Scientist: An arginine stands out on a helix of our target, a DUF1617 family protein, facing a 73-residue minibinder.

The target sequence: MRMKNEEVQHFANFLMTFELKGRESRMRTRFVKLLAERIELVGEEHKELLRQFARFNENGEPIVVEIQGQKAYDVPDRAAFNKEYFLLLNEDFVIEENEERKEMLLFIKDVILNCDKTFKGREALEYDRWCDIIEEIKYE

The starting binder: MDFSKYTAEELFEAAQNFPFNSEIRDQIADAFFDRVDWDDKDFLEELANARYSDGESLIHYIKLYIERKEKKQ

In silico complex, binder last:
Amino acid sequence: MRMKNEEVQHFANFLMTFELKGRESRMRTRFVKLLAERIELVGEEHKELLRQFARFNENGEPIVVEIQGQKAYDVPDRAAFNKEYFLLLNEDFVIEENEERKEMLLFIKDVILNCDKTFKGREALEYDRWCDIIEEIKYE
Amino acid sequence: MDFSKYTAEELFEAAQNFPFNSEIRDQIADAFFDRVDWDDKDFLEELANARYSDGESLIHYIKLYIERKEKKQ
């Protein structure tokens, strides 16, 4: 199964909304741990891009400026930074569908497809995307 | 911060200045999705099928929204 790096945190958050117990909760937690490991890796790569593009003070701390009334890092060439950052966010995260993961991934597929939650607006759009992602799970 | 008063063009610019997964970025997202016409099935289909390589989802969605409004004028 695959998703964009950008999607990983939102998918983890969605899965944590399910009220599960016992083995089902443990399978969900094991899957969310895979997502969390990817989030940490993407966070490390984001920090490396910031080191390359953002300005830092003498203490090694990023310089903060005010943009549109909000605090933001001082990135002199924000367009160049965003180009690299968007490439990182658009990169695919691939979870290998091996035998060890079979029961867990089939459970994730089942819990999403058969959930009794109701969705509107943005949540409905996101749910459609989660369904597309898990429908790639093809243990045959 | 109240992004509900921002134009779509202002939301597009603001989203580019704040880190992904920041609280401010979530507020910008909320302000954008609050103005989407969820009965506009053609636009919702466009969002659902969006393919992009040079942006993340929120920035790309706001861009599509702006372009759609310009075509209706």

What surrounds that arginine?

Colleague: It is the target's R122, met by binder D30, F33 and W38. Elsewhere, the binder's loops lie against target E6, Y85, F86 and L89. All structures and binding outcomes here are computer predictions, not measurements.

Scientist: Take the binder edits Q16D, in helix 1, and G55W, in a loop.

Colleague: That mutant ranks far worse. Q16 and G55 make backbone hydrogen bonds with target N82 and N90, respectively, and the mutant has no reliable placement. Tryptophan may crowd the loop, but the effects of the edits can't be separated.

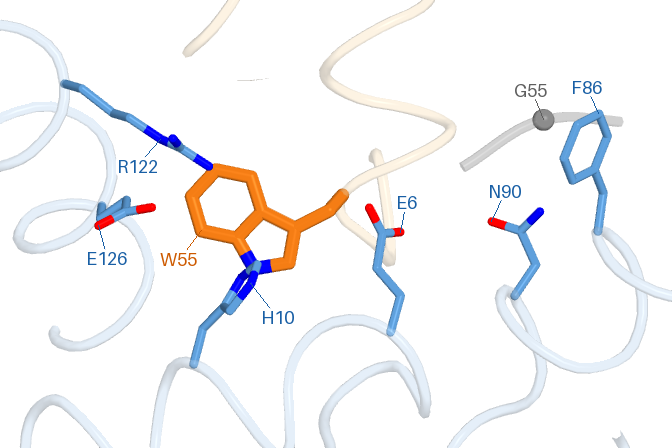
G55W overlaid on the earlier pose near target E6, F86 and N90, with the old side chain gray, the new one orange and target residues blue. Dashes in these pictures mark polar contacts in a single prediction; the text goes by what most predictions agree on, which may be fewer bonds.

Scientist: What about N17Q, in helix 1?

Colleague: The calculation disfavors it. N17 rests against target I67 and R78 and hydrogen-bonds to the latter. Glutamine carries the same amide one carbon farther out, which may spoil that fit, though its pose is too uncertain to tell.

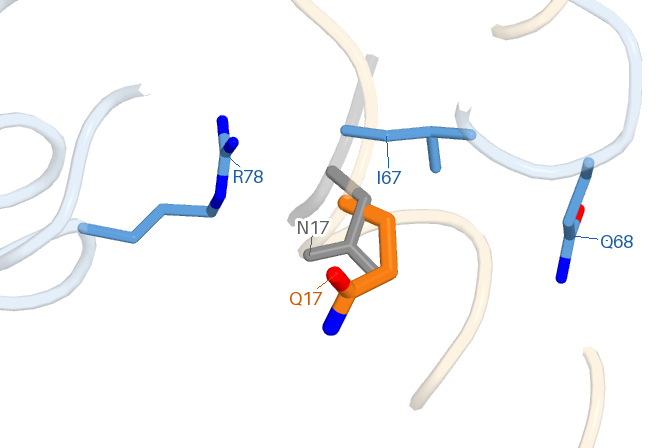
N17Q with target I67, Q68 and R78.

Scientist: And W38K, in the loop after helix 2?

Colleague: It is predicted to destabilize the complex greatly. The tryptophan covers target G121 and R122, and no dependable pose emerges without it. Lysine presumably fails to replace the broad ring while bringing positive charge toward an arginine.

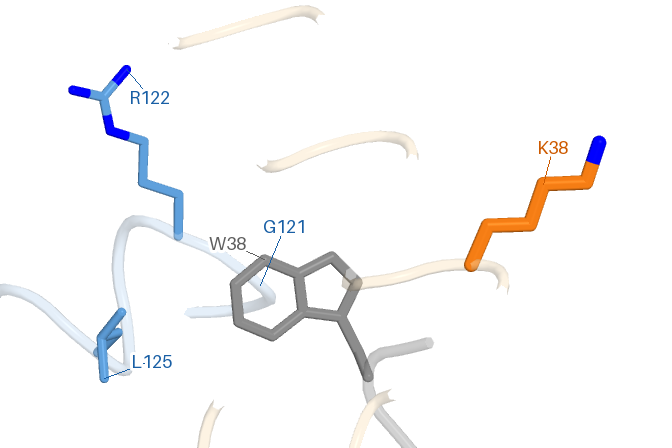
W38K overlaid on the earlier pose near target G121, R122 and L125.

Scientist: How does L47D, in helix 3, fare?

Colleague: It ranks far worse. L47 makes a hydrophobic contact with target L125, whereas the mutant can't be placed with confidence. Burying a carboxylate against leucine is probably costly.

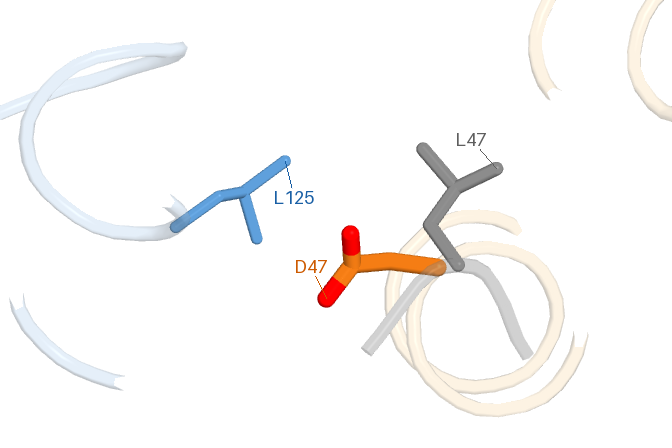
L47D with target L125.

Scientist: What does D26E do in helix 2?

Colleague: The calculation favors it, and it becomes the baseline. D26 has no lasting partner, but E26 hydrogen-bonds to target H10 and forms a salt bridge with target R122. The extra carbon seems to bring the same charge within reach.

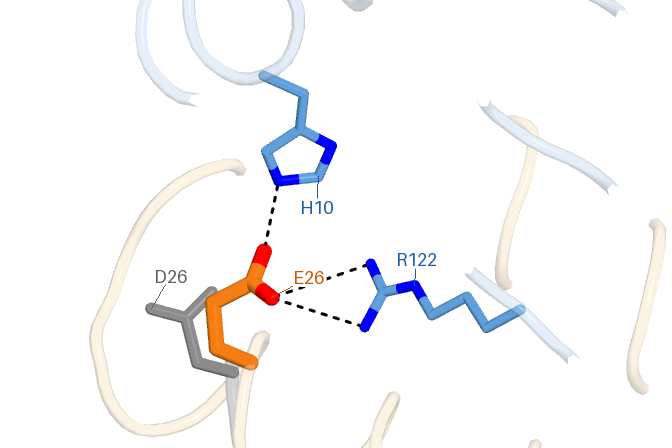
D26E with target H10 and R122.

Scientist: And E56D, in the loop before helix 4?

Colleague: That ranks worse. Either acid lies against target F86 and near the like charge of target E6. However, backbone hydrogen bonds from binder N17 to target R78 and binder G55 to target N90 disappear, so the shorter chain may shift how the binder sits.

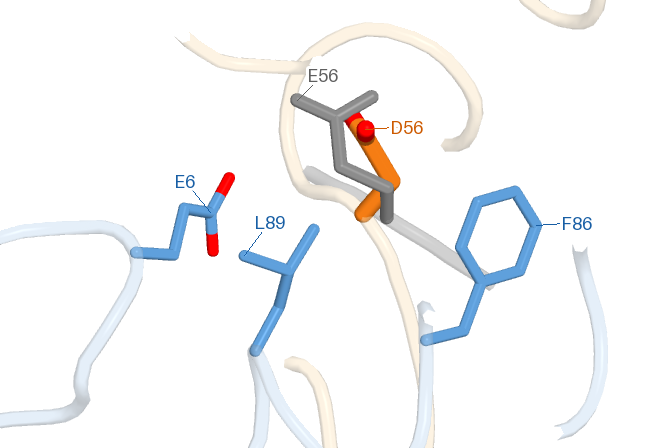
E56D with target E6, F86 and L89.

Scientist: Suppose we combine A48R in helix 3 with S57T in helix 4.

Colleague: The pair is predicted to stabilize the complex, and both edits enter the baseline. A48 only grazes target L125, while R48 forms a salt bridge with target D128. T57 preserves serine's backbone and side-chain hydrogen bonds to target E6. Binder R51 gains a backbone hydrogen bond to target K4 and a salt bridge with target D132, while binder N17 loses its backbone bond to target R78. The new charge pairing could help, but neither edit is tested alone.

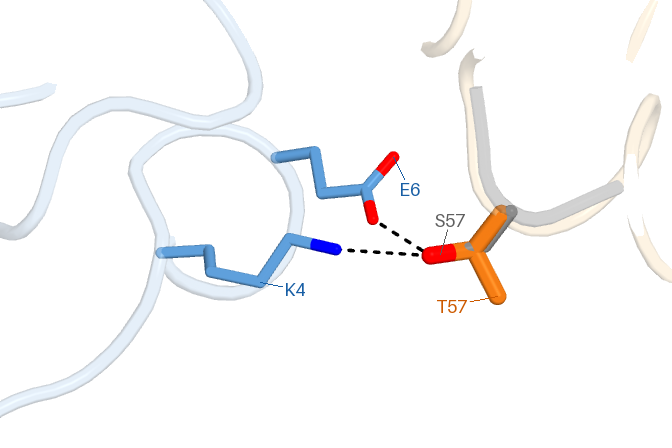
S57T with target K4 and E6.

Scientist: What happens with R51S, in helix 3?

Colleague: It ranks about the same, so R51 stays. Serine gives up the links to target K4 and D132, along with the contact against target R129. Losing the repulsion from that arginine may offset the lost attraction.

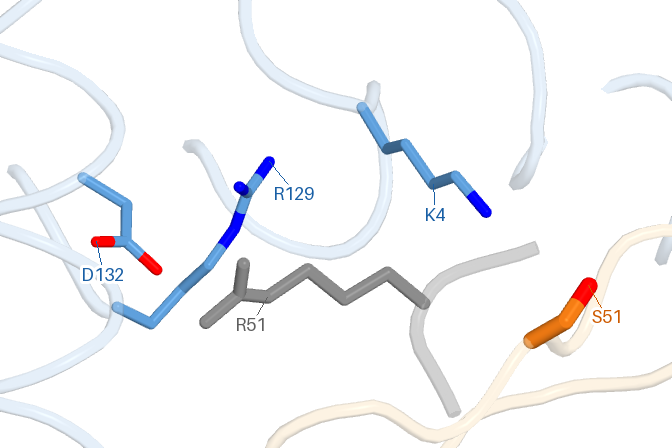
R51S with target K4, R129 and D132.

Scientist: And F20I, in the loop after helix 1?

Colleague: This mutant ranks better and is the new baseline. Isoleucine keeps phenylalanine's contacts with target E6 and L89 and restores a backbone hydrogen bond to target Y85, seen in the starting design. The smaller, branched side chain may seat the loop better, although binder G55 loses its bond to target N90.

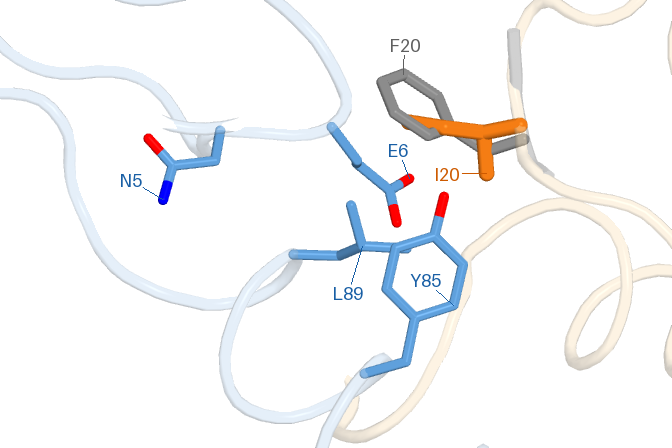
F20I with target E6, Y85 and L89.

Scientist: How about G55M on its own?

Colleague: The calculation strongly disfavors it. G55 only brushes target E6, F86 and N90, yet methionine leaves no trustworthy pose. As with the tryptophan mutant, there may be no room for bulk, or the loop may need backbone angles that suit glycine.

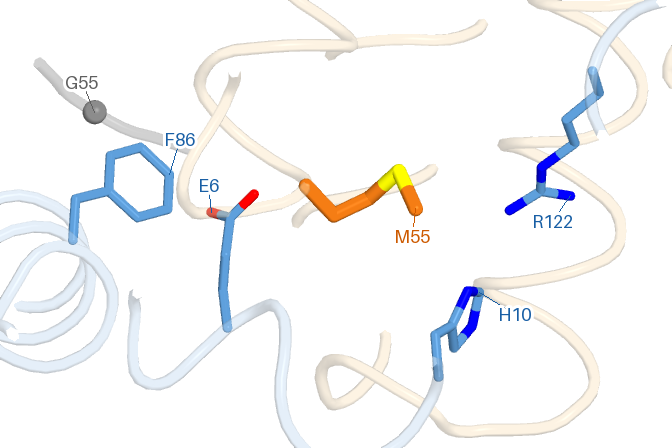
G55M overlaid on the earlier pose near target E6, H10, F86 and R122.

Scientist: What of F33W, in helix 2, together with R51Y?

Colleague: Together they rank far worse. W33 keeps the contact with target R122 and adds target L125, which binder W38 now touches too, while binder Y61 loses it. Y51 retains only the contact with target R129. Since serine is tolerated at 51, I suspect the larger ring at 33 disturbs the packing, but tyrosine could also be responsible.

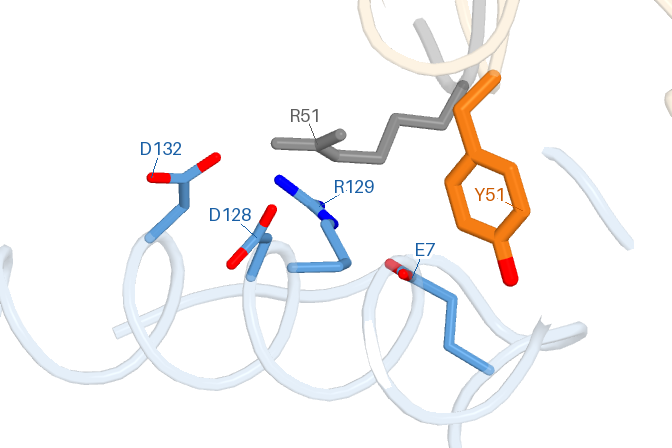
R51Y with target D128, R129 and D132.

Scientist: And N21F, in the loop before helix 2?

Colleague: It is predicted to destabilize the complex. N21 lies against target Q9, and phenylalanine extends that contact to target H10. A purely nonpolar ring may be a poor match for these polar neighbors.

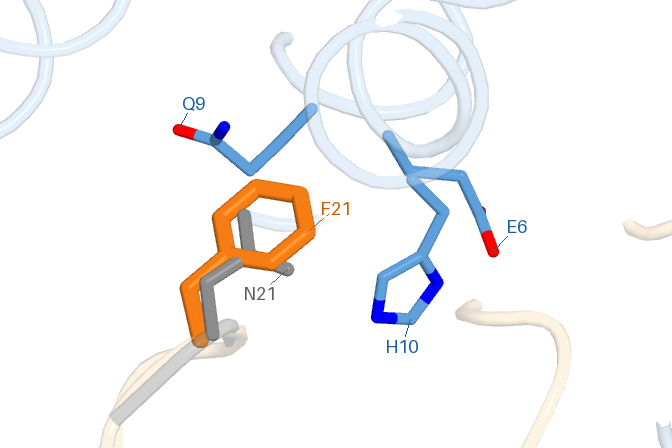
N21F with target E6, Q9 and H10.

Scientist: Does Y52T change anything?

Colleague: The ranking is essentially unchanged, and Y52 stays. From helix 3, the tyrosine only skims target K4, R129 and D132, and threonine skims just K4. The ring apparently contributes little.

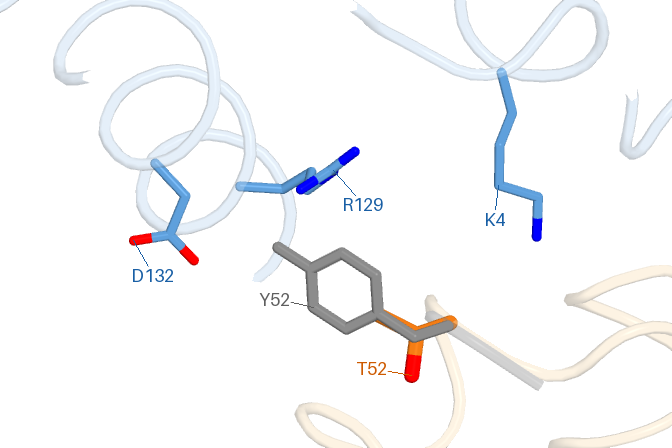
Y52T with target K4, R129 and D132.

Scientist: Consider D30A with F33M, both in helix 2.

Colleague: That pair is heavily disfavored by the calculation. Alanine removes the salt bridge to target R122, while methionine still touches that arginine but has no flat aromatic face. Binder Q16 and I59 also lose their contacts with target N82 and F86, respectively. A weaker hold on R122 is a plausible cause, through either edit or both.

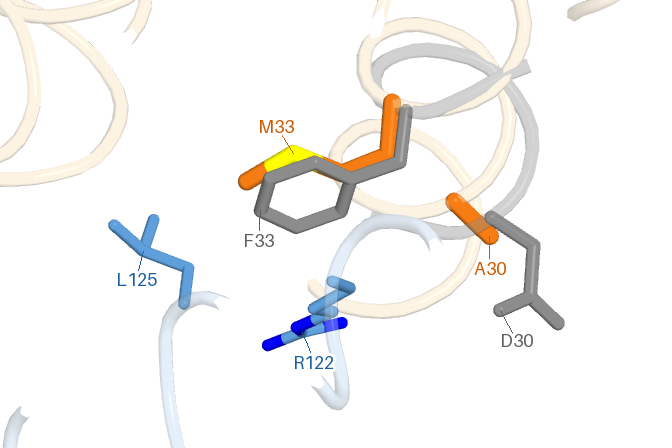
D30A and F33M with target R122 and L125.

Scientist: What about N21H?

Colleague: It ranks level with the baseline and isn't kept. Like phenylalanine, histidine touches target Q9 and H10, but it also hydrogen-bonds to H10 and the backbone of target E6. That may be why this ring is tolerated, though the new bonds bring no predicted gain over asparagine.

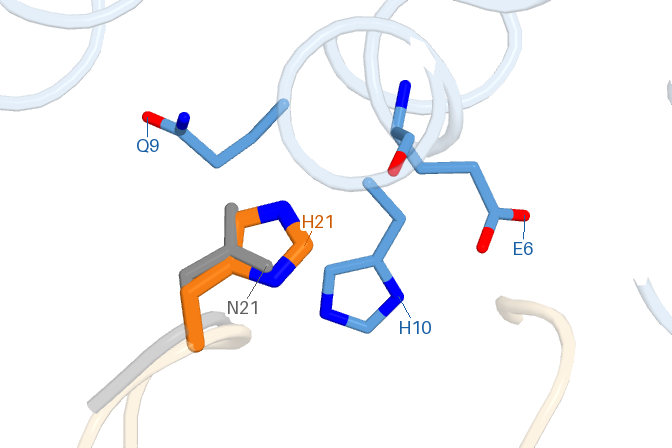
N21H with target E6, Q9 and H10.

Scientist: And N17D combined with R48W?

Colleague: The calculation predicts a much less stable complex. D17 leaves target I67 and only faintly contacts target R78 and N82. W48 lies against target L125 and D128 but cannot form arginine's salt bridge. Either loss could matter.

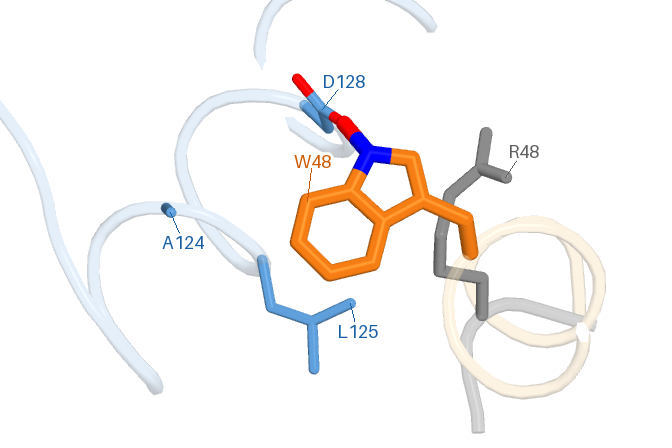
R48W with target A124, L125 and D128.

Scientist: How does Y61K, in helix 4, compare?

Colleague: It ranks far worse. The tyrosine rests on target L125, while lysine finds no consistent partner. Contacts also rearrange around binder residues 16 to 20, suggesting that the ring helps position the whole binder.

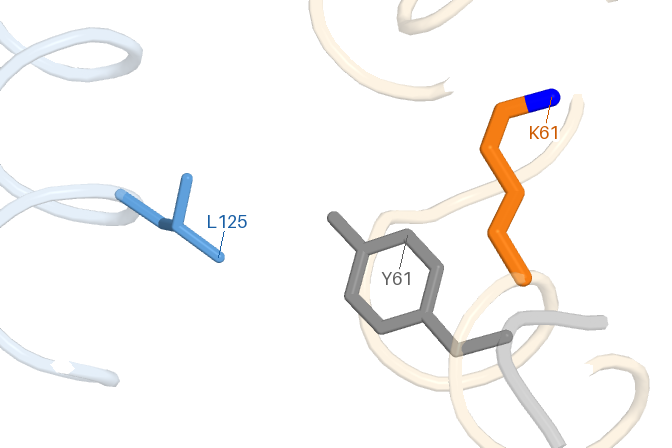
Y61K with target L125.

Scientist: What about N17E with R51T?

Colleague: The calculation is indifferent, so the baseline stands. E17 maintains asparagine's contact with target I67, and T51, like serine, lets go of the target. Length alone therefore seems not to explain the N17Q result, which comes from a baseline where N17 still bonds to target R78.

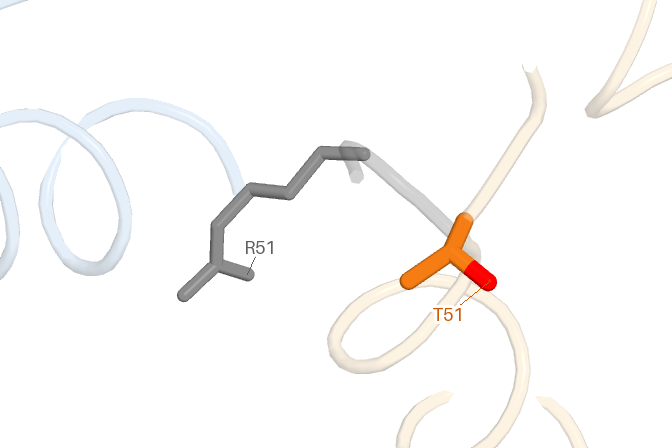
R51T with the old binder overlaid on the new pose and no target residue near enough to draw.

Scientist: And reversing the charge with R51E?

Colleague: That ranks about the same and isn't adopted. Glutamate drops arginine's contacts with target K4, R129 and D132, while hydrogen bonds appear from binder Y52 to target E6 and binder G55 to target N90. Position 51 looks dispensable despite its salt bridge.

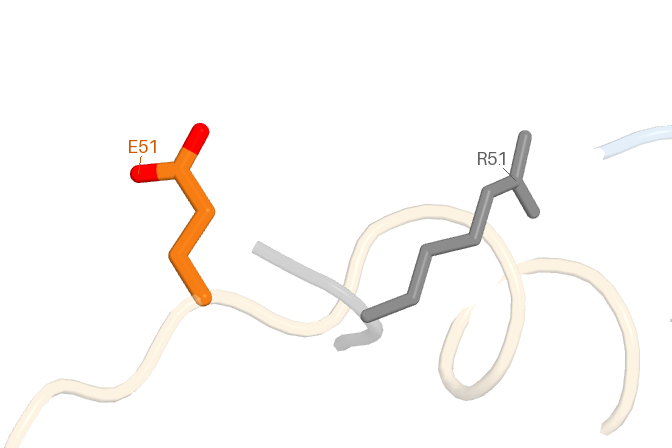
R51E with the old binder overlaid on the new pose and no target residue near enough to draw.

Scientist: Which design comes out best overall?

Colleague: The one carrying F20I, D26E, A48R and S57T. It ranks far better than the start, and its predicted interface is confident.

Its sequence is: MDFSKYTAEELFEAAQNFPINSEIREQIADAFFDRVDWDDKDFLEELRNARYSDGETLIHYIKLYIERKEKKQ

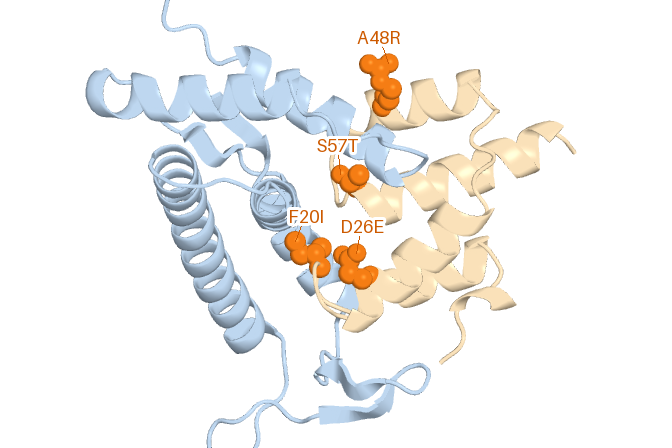
The final complex, with the target pale blue, the binder pale orange and side chains that differ from the start as orange spheres.

Scientist: So what does this target want from a binder?

Colleague: The predictions favor surrounding target R122 with acids and aromatic rings: binder E26, long enough to reach it and target H10, plus D30, F33 and W38. The evidence for D30 and F33 comes only from combined edits. Target L125 prefers hydrophobic cover from binder L47 and Y61.

Binder I20 is favored over phenylalanine against target E6 and L89. Binder R48, pairing with target D128, and T57, hydrogen-bonding to target E6, are favored as a pair. Beside target F86, the binder does best keeping glycine at 55 and glutamate rather than aspartate at 56.

Binder position 21 suits a side chain that can hydrogen-bond, while 51 and 52 tolerate smaller polar residues. The predictions argue most strongly against putting charges at 38, 47 or 61, or bulk at 55.